# Shaping a minibinder for a phosphopantetheinyl transferase

The target is a 4'-phosphopantetheinyl transferase from Streptomyces, an enzyme that activates carrier proteins. The site spans helices, strands and loops, mixing charged and hydrophobic surfaces.

Target sequence: MLIERVLPPAAVGEDAHGDPSPAAGRQALFPAEEREIAGAGDKRRREFATARRCARGALTRLGLAPVPIPTGPTGAPVWPAGVTGSITHCDGYRAAAVARTADLAGLGIDAEPHAPVSPAVRRGITSPSERAHLDRLHAVRPGIHWDRLLFSAKESVYKACWSSVPRALHFEDAEVTFSPETGTFTAHLAAETLVLTGRWHVCDGILLTATALPASSDS

Starting 65-residue minibinder: MQTIEEKAEEAFELFKDKRDYTTLEGHKDGLEGFVEDLGDEFIESDEEREKVRELAFELAEEYFS

Here is the predicted structure of the unmutated complex.
Amino acid sequence: MLIERVLPPAAVGEDAHGDPSPAAGRQALFPAEEREIAGAGDKRRREFATARRCARGALTRLGLAPVPIPTGPTGAPVWPAGVTGSITHCDGYRAAAVARTADLAGLGIDAEPHAPVSPAVRRGITSPSERAHLDRLHAVRPGIHWDRLLFSAKESVYKACWSSVPRALHFEDAEVTFSPETGTFTAHLAAETLVLTGRWHVCDGILLTATALPASSDS
Amino acid sequence: MQTIEEKAEEAFELFKDKRDYTTLEGHKDGLEGFVEDLGDEFIESDEEREKVRELAFELAEEYFS
């Protein structure tokens, strides 16, 4: 599985390339999930169903029963008690990952097409030091769209921090540094005095990032 | 320099897979916030912001149809 290349050891995941036939997918959605997606067209419904099957596959690999996974008002999945997780999808790819909250306080994953962002988006999502870093990375590894990878890394950080940090995070709240030799990154959240580590991978026109918020050490 | 249409398309494409919205209304609310988070480097005036938002919303409507 491609998603396993970026997951931390405590997390398990499931992914899918494309959407299965509607007949095979009908048992993948619980009645409450069917009601949630009832207003969407066939394409969006199939994307949702595939993502929920990946999420339940990941729960099963964690040793848990498959349960409904509703969508919260902010567009984030609502995980069962004792579980943290993340769902991502892009064209032709869906993935989910889960971990126990005893092992990770938060988990974020992100999949993107491997393509650049515009100069305006790049300026909007980076600090001056990040831009200098991306320029140096491009000089060494021009085959990677480091700007898109940084966007993905910040999305993974946002998602990992979603339920544990009591404020909205914006692009400027994290400073990301990549290590191309190890396929890793760090994100520094200065206001939180927090450093997250993550992994990245680029394969077959897709890029992936994942990061985790460590469990509290005071238990 | 990106046109308003190009900005709207880029914002829509970057956002559409970032959250797990099941309703068009929720998706539009999230997309508006995403455009705001990209800030003044992406949107240069209040007039431009309104036009980009309107076109990005049309793309979201098409995506959910």
């Amino acid at each position: 599985m491609l998603i396993e290349r970026v997951l931390p050891p405590a997390a398990v995941g499931e992914d899918a390339h494309g959407d299965p036939s509607p007949a095979a997918g009908r048992q993948a959605l619980f009645p409450a999930e069917e009601r949630e997606i009832a207003g969407a067209g066939d394409k969006r419904r199939r994307e949702f169903a595939t993502a929920r099957r990946c999420a339940r596959g990941a729960l099963t690999r964690l040793g848990l029963a498959p349960v409904p996974i509703p969508t919260g008002p902010t567009g984030a999945p609502v995980w069962p008690a004792g579980v943290t997780g993340s769902i991502t999808h892009c064209d032709g790819y869906r993935a989910a990952a889960v971990a126990r909250t005893a092992d990770l306080a938060g988990l974020g994953i992100d999949a993107e097409p491997h393509a650049p962002v515009s100069p305006a988006v790049r300026r909007g999502i980076t600090s001056p030091s990040e831009r200098a870093h991306l320029d140096r990375l491009h000089a060494v590894r021009p085959g990677i769209h480091w700007d898109r990878l940084l966007f993905s890394a910040k999305e993974s950080v946002y998602k990992a921090c979603w339920s544990s940090v009591p404020r909205a995070l914006h692009f400027e709240d994290a400073e990301v540094t990549f290590s191309p030799e190890t396929g890793t990154f760090t994100a520094h959240l200065a206001a939180e005095t927090l450093v997250l580590t993550g992994r990245w991978h680029v394969c077959d026109g897709i890029l992936l990032t994942a990061t985790a918020l460590p469990a509290s050490s005071d238990s | 320099m990106q046109t308003i249409e190009e900005k709207a398309e880029e914002a829509f494409e970057l956002f559409k897979d970032k959250r797990d919205y099941t309703t068009l209304e929720g998706h539009k609310d999230g997309l508006e916030g995403f455009v705001e988070d990209l800030g003044d480097e992406f949107i240069e005036s209040d007039e431009e912001r309104e036009k980009v938002r309107e076109l990005a919303f049309e793309l979201a409507e098409e995506y959910f149809s």

All structures and outcomes here come from computation, and none has been measured. Each step mutates the best binder so far, called the reference, and is compared with it.

## The central loop

Q: What does p.Asp20Ile do? Binder Asp20 forms salt bridges with target Arg44 and Arg52, hydrogen-bonds to Thr71 and Gly75, and touches Phe48.

A: Predicted affinity falls. Isoleucine rests against target Phe48 and His89 but loses the polar links, which hydrophobic contact apparently cannot replace.

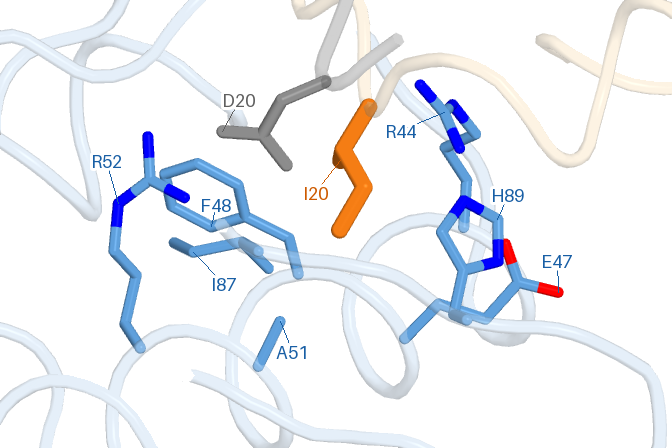
Binder p.Asp20Ile near target Arg44, Phe48 and Arg52, with the old side chain gray, the new one orange and target residues blue. Each close-up shows one of several predicted models, with close polar atoms joined by dashes; the text counts only contacts that most of the models share.

Q: How does p.Asp20Thr, a small polar replacement, fare among those same partners?

A: It is computed to be unfavorable. Threonine keeps only the contact with target Phe48, suggesting that this arginine-flanked spot calls for a negative charge.

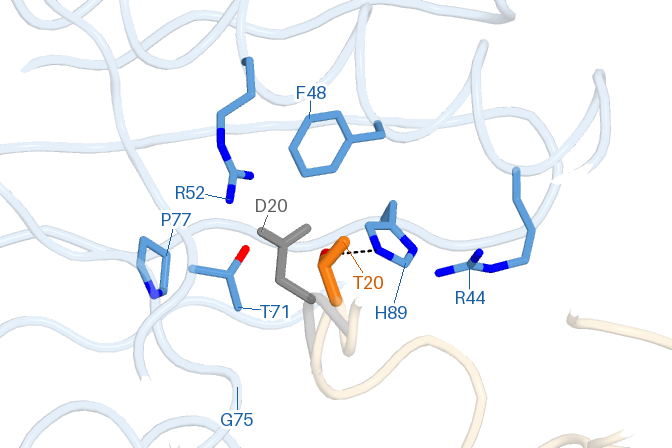
Binder p.Asp20Thr among target Arg44, Phe48, Arg52 and Thr71.

## The flanking helices and their loops

Q: What about p.Phe64Ser? At the end of binder helix 3, Phe64 makes a backbone hydrogen bond to target Gly41.

A: Predicted affinity is essentially unchanged, and the reference stays. Serine makes the same bond, so the phenyl ring seems to add little.

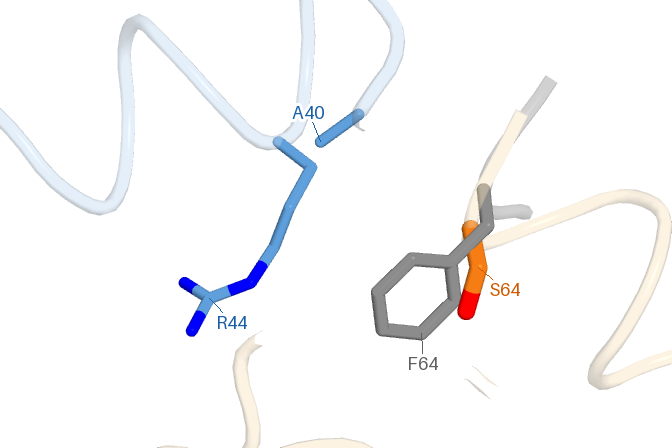
Binder p.Phe64Ser beside target Ala40 and Arg44.

Q: What follows from p.Phe42Gln? Binder Phe42, in the loop after helix 2, lies against target Ala120 and Val121.

A: Predicted affinity falls. Glutamine reaches only target Ala120, and binder Leu38 also loses target Val121. A polar amide probably covers this hydrophobic patch poorly.

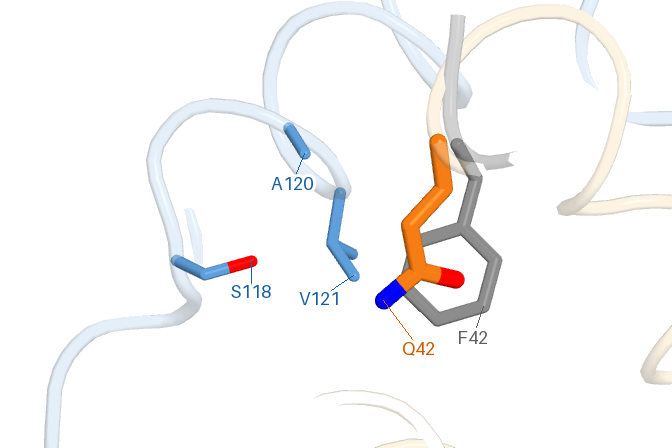
Binder p.Phe42Gln near target Ser118, Ala120 and Val121.

Q: How does helix 2 take p.Leu38Tyr? Binder Leu38 nestles against target Val121 and Phe171.

A: Predicted affinity falls sharply. Tyrosine loses both partners and only grazes target Ala120, likely because its ring is too bulky for the space.

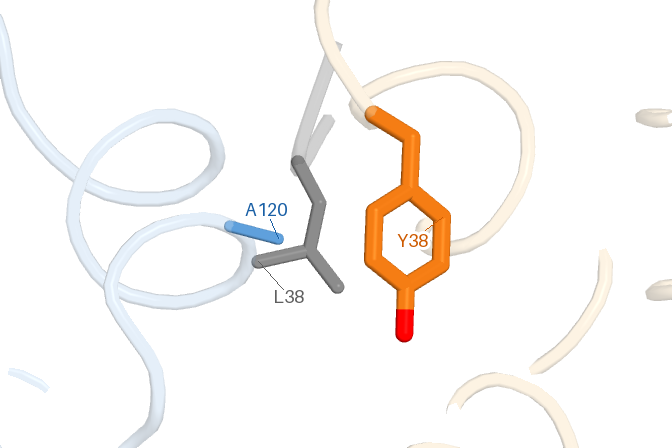
Binder p.Leu38Tyr near target Ala120, with the old binder laid onto the new pose.

Q: What happens with p.Tyr21Arg, p.Leu38Val, p.Phe42Leu and p.Phe64Tyr together? Binder Tyr21 contacts target Arg44, Thr74 and Gly75, while the others have the partners just described.

A: The set is computed to be strongly unfavorable. The binder shifts: its Arg21 only brushes target Thr74, and positions 38 and 42 both leave target Val121, although Tyr64 gains target Arg44. Disturbed hydrophobic packing may contribute, but no mutation is isolated.

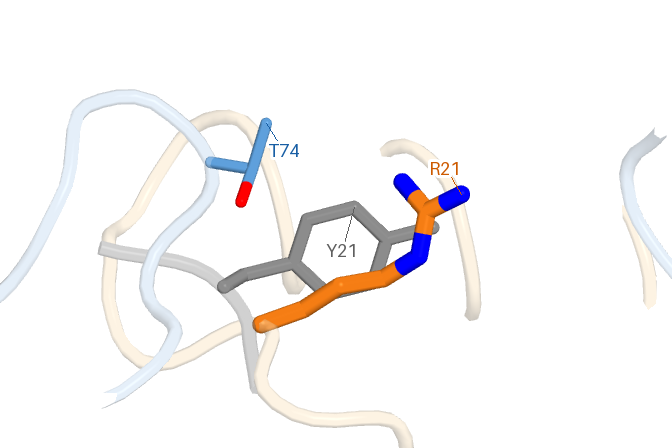
Binder p.Tyr21Arg beside target Thr74.

Q: And p.Glu10Asp, p.Asp17Ala, p.Tyr21Leu and p.Phe34Met? Besides the Tyr21 contacts, these involve binder Glu10 on target Ser118 and Val121, Asp17 on target His89 and Cys90, and Phe34 on target Phe151 and Phe171.

A: Predicted affinity falls steeply. The binder cannot be placed reliably, so contacts cannot explain the loss.

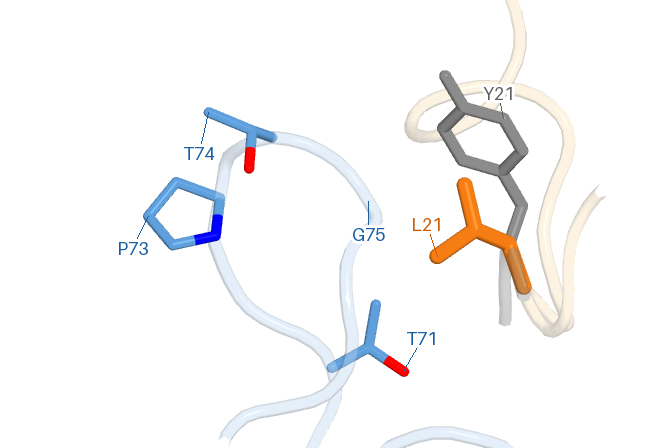
Binder p.Tyr21Leu with target Thr71, Pro73, Thr74 and Gly75.

Q: What does p.Phe64Trp do where binder Phe64 offers just its backbone bond to target Gly41?

A: Predicted affinity rises, and this becomes the reference. Tryptophan keeps the bond and settles against target Ala40 and Arg44, probably because its broader ring spans both. Binder Thr22 also gains target Thr71, while Tyr21 loses its hydrogen bond to target Thr74.

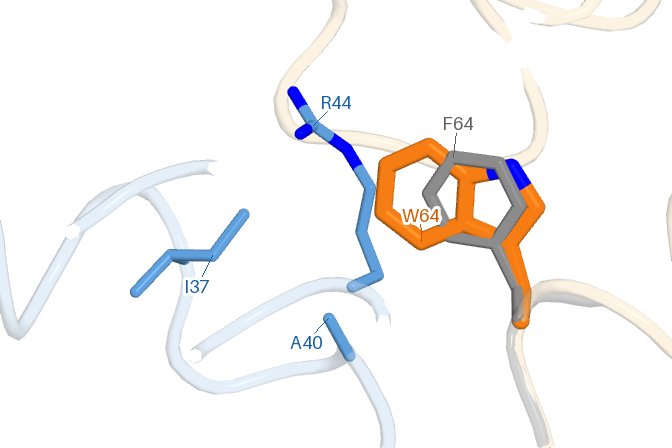
Binder p.Phe64Trp beside target Ile37, Ala40 and Arg44.

## The charged contacts and the rim

Q: With Trp64 carried forward, how do p.Lys18Arg, p.Thr22Ser, p.Phe42Tyr and p.Ser65Asp fare? Binder Lys18 pairs with target Asp110 and Glu112, and Thr22 touches target Glu36, Ile37, Phe48 and Thr71. Binder Phe42 covers its hydrophobic patch, and Ser65 skims target Gly41.

A: The combination is computed to be unfavorable. Arg18 pairs with target Glu155 instead, and Ser22 loses target Ile37 and Thr71, while the other two keep their partners. The central loop changes are plausible causes, though neither is tested alone.

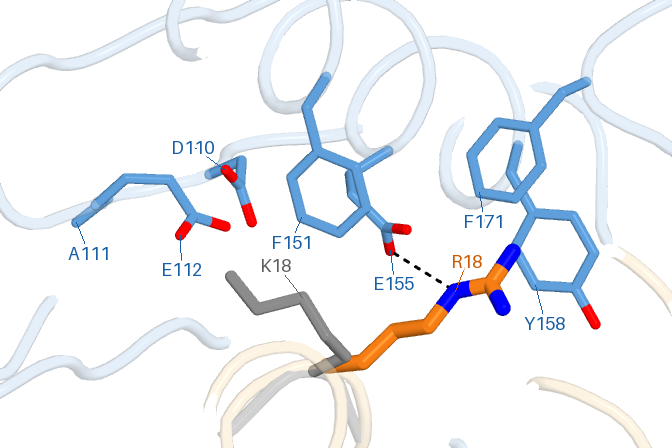
Binder p.Lys18Arg among target Asp110, Glu112 and Glu155.

Q: What does the charge reversal p.Glu36Arg bring? Binder Glu36, on helix 2, has no lasting contact with the target.

A: It is computed to be about neutral and is not kept. Arginine finds no steady partner either, which likely explains the indifference.

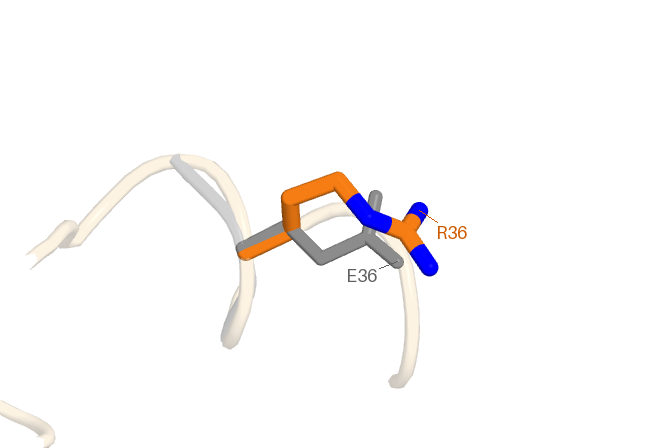
Binder p.Glu36Arg, with no target residue close enough to draw.

Q: How does p.Trp64Leu compare, given that binder Trp64 contacts target Ala40, Gly41 and Arg44?

A: Predicted affinity falls. Of those partners leucine retains only Arg44, and binder Lys16 loses its salt bridge to target Asp91. The smaller side chain seems to cover too little of this rim.

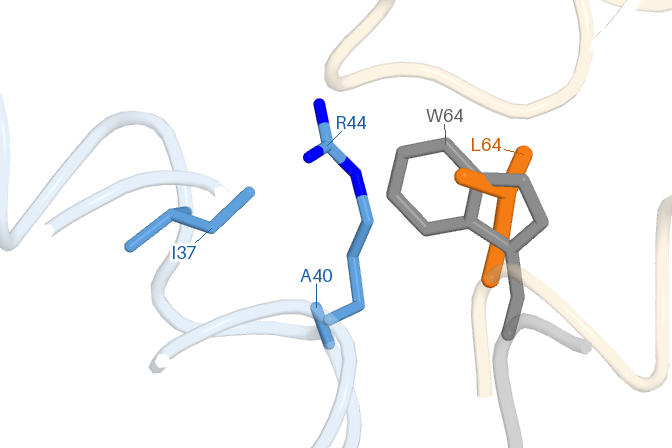
Binder p.Trp64Leu near target Ile37, Ala40 and Arg44.

Q: What about p.Arg19Gly, p.Asp37Tyr, p.Glu41Asp and p.Trp64Glu? Binder Arg19 and Glu41 form salt bridges with target Glu155 and Arg123 respectively, Asp37 hydrogen-bonds to target His170, and Trp64 covers the rim.

A: Together they are computed to be unfavorable. Both bridges and the hydrogen bond vanish, though Tyr37 touches target His170 and Phe171. Binder Glu64 pairs with target Arg44 while Asp20 loses that partner, so the new bridge may merely displace an old one. The individual effects remain unresolved.

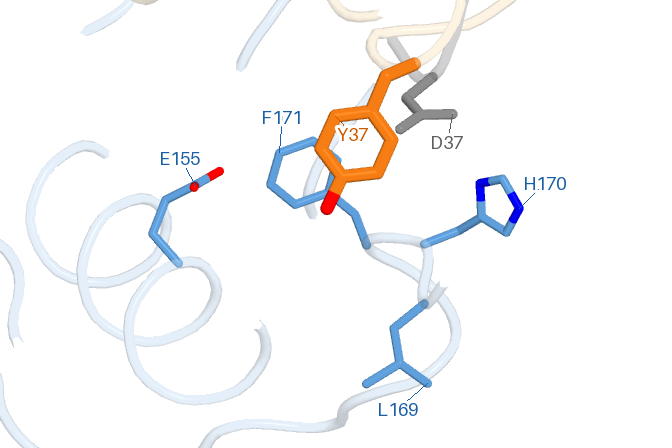
Binder p.Asp37Tyr near target Leu169, His170 and Phe171.

Q: What comes of p.Gln2Glu, p.Lys18Arg, p.Thr22Leu and p.Leu38Tyr? Binder Gln2 hydrogen-bonds to target Ser118, Lys18 bridges target Asp110 and Glu112, Thr22 sits by target Phe48, and Leu38 meets target Val121 and Phe171.

A: Predicted affinity falls sharply, and the binder shifts. Glu2 keeps its bond, but Arg18 again switches to target Glu155, Leu22 moves to target Arg44 and His89, and Tyr38 scarcely makes contact. Since p.Leu38Tyr causes a large predicted loss alone, it probably contributes here.

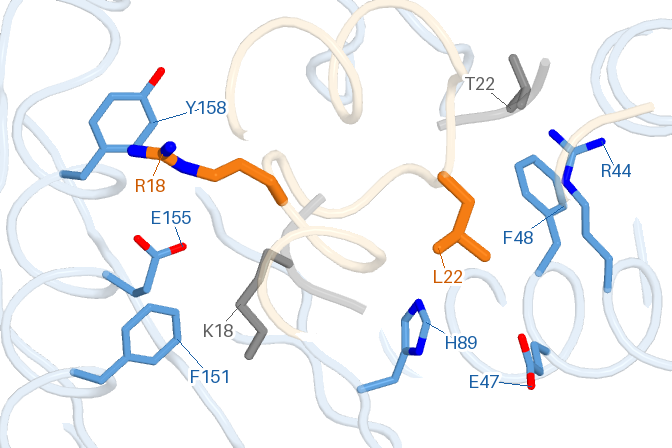
Binder p.Lys18Arg and p.Thr22Leu with target Arg44, His89, Glu155 and Tyr158.

## The start of the central loop and the surrounding helices

Q: How do p.Gln2Tyr, p.Glu10Lys, p.Asp17Phe and p.Phe34Thr fare? Binder Gln2 and Glu10 hydrogen-bond to target Ser118 and Asp17 to target His89, while Phe34 meets target Phe151 and Phe171.

A: This step is computed to be strongly unfavorable, leaving no trustworthy arrangement to interpret. Both steps that end this way alter binder positions 10, 17 and 34, hinting that something in that trio matters.

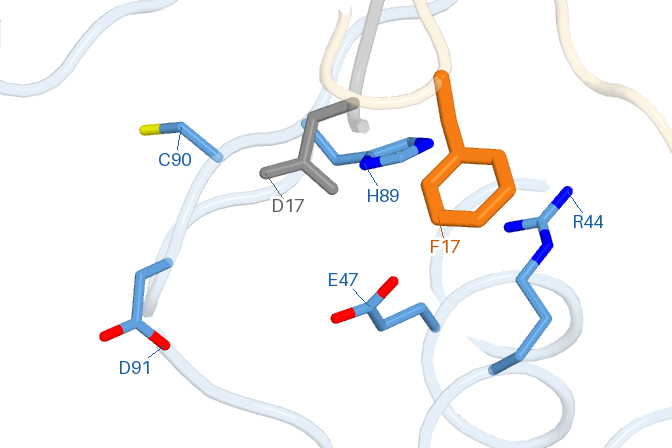
Binder p.Asp17Phe with target Glu47, His89 and Asp91.

Q: What happens with p.Asp17Gly, p.Gly33Asn, p.Glu41Asp and p.Arg49Phe? Binder Asp17 bonds to target His89 near the acidic Glu47 and Asp91, and Glu41 pairs with target Arg123. Binder Gly33 and Arg49 have no steady target partners.

A: The set is computed to be favorable, and all four mutations enter the reference. Gly17 only brushes target Thr88 and His89, Asp41 touches target Arg123 without a salt bridge, and Asn33 and Phe49 stay off the interface. Binder Tyr63 gains packing against target Glu47. Relief of charge repulsion at position 17 is a plausible reason, but no step isolates it.

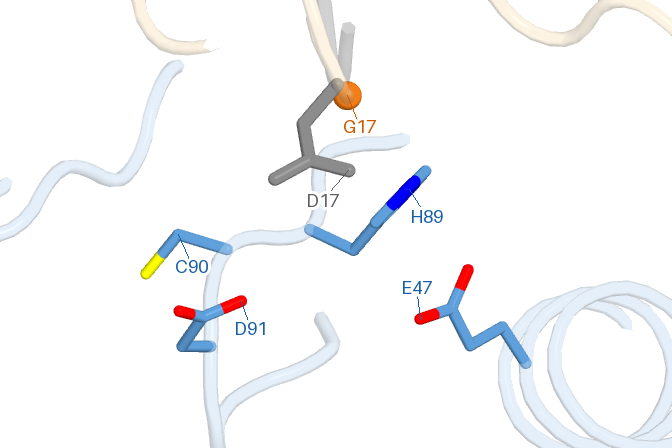
Binder p.Asp17Gly near target Glu47, His89, Cys90 and Asp91.

Q: On this reference, what does p.Trp64Thr do? Binder Trp64 still lies against target Ala40 and Arg44 and bonds to Gly41.

A: Predicted affinity falls. Threonine keeps only the backbone bond, and binder Thr22 loses target Thr71. This again suggests that tryptophan's advantage lies in side-chain packing.

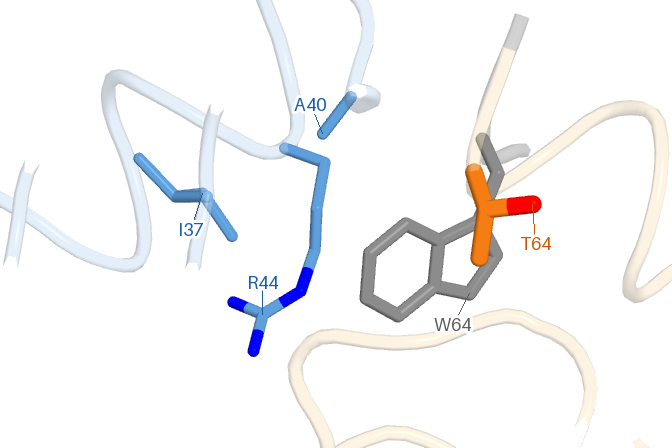
Binder p.Trp64Thr beside target Ile37, Ala40 and Arg44.

## The whole interface

The best design carries p.Asp17Gly, p.Gly33Asn, p.Glu41Asp, p.Arg49Phe and p.Phe64Trp. Its predicted affinity exceeds that of the start, and its interface is modelled with confidence.

Final sequence: MQTIEEKAEEAFELFKGKRDYTTLEGHKDGLENFVEDLGDDFIESDEEFEKVRELAFELAEEYWS

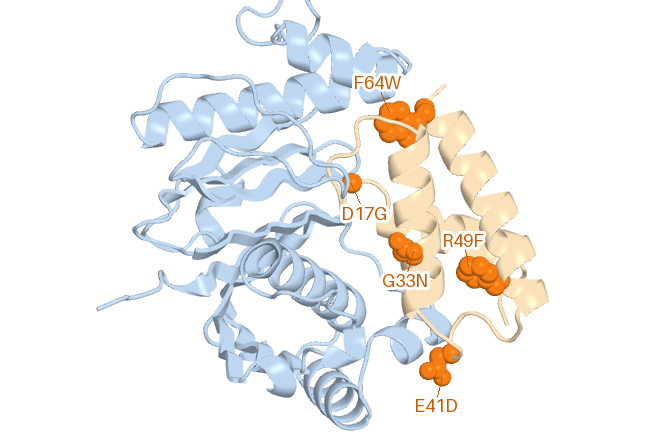
The final complex, with the target pale blue, the binder pale orange and side chains that differ from the start as orange spheres.

In the binder's central loop, the predictions favor aspartate at 20, facing target Arg52 and Thr71. Combined mutations more tentatively support lysine at 18 for target Asp110 and Glu112, arginine at 19 for target Glu155, threonine at 22, and glycine over an acid at 17.

On one flank, they favor leucine at 38 and phenylalanine at 42 around target Val121, with binder Phe34 and Glu10 retained nearby though never tested alone. On the other, they favor tryptophan at 64, the only residue tried there that lies against both target Ala40 and Arg44. They argue against removing the charge at 20, crowding 38 with tyrosine, putting a polar amide at 42, or shrinking Trp64.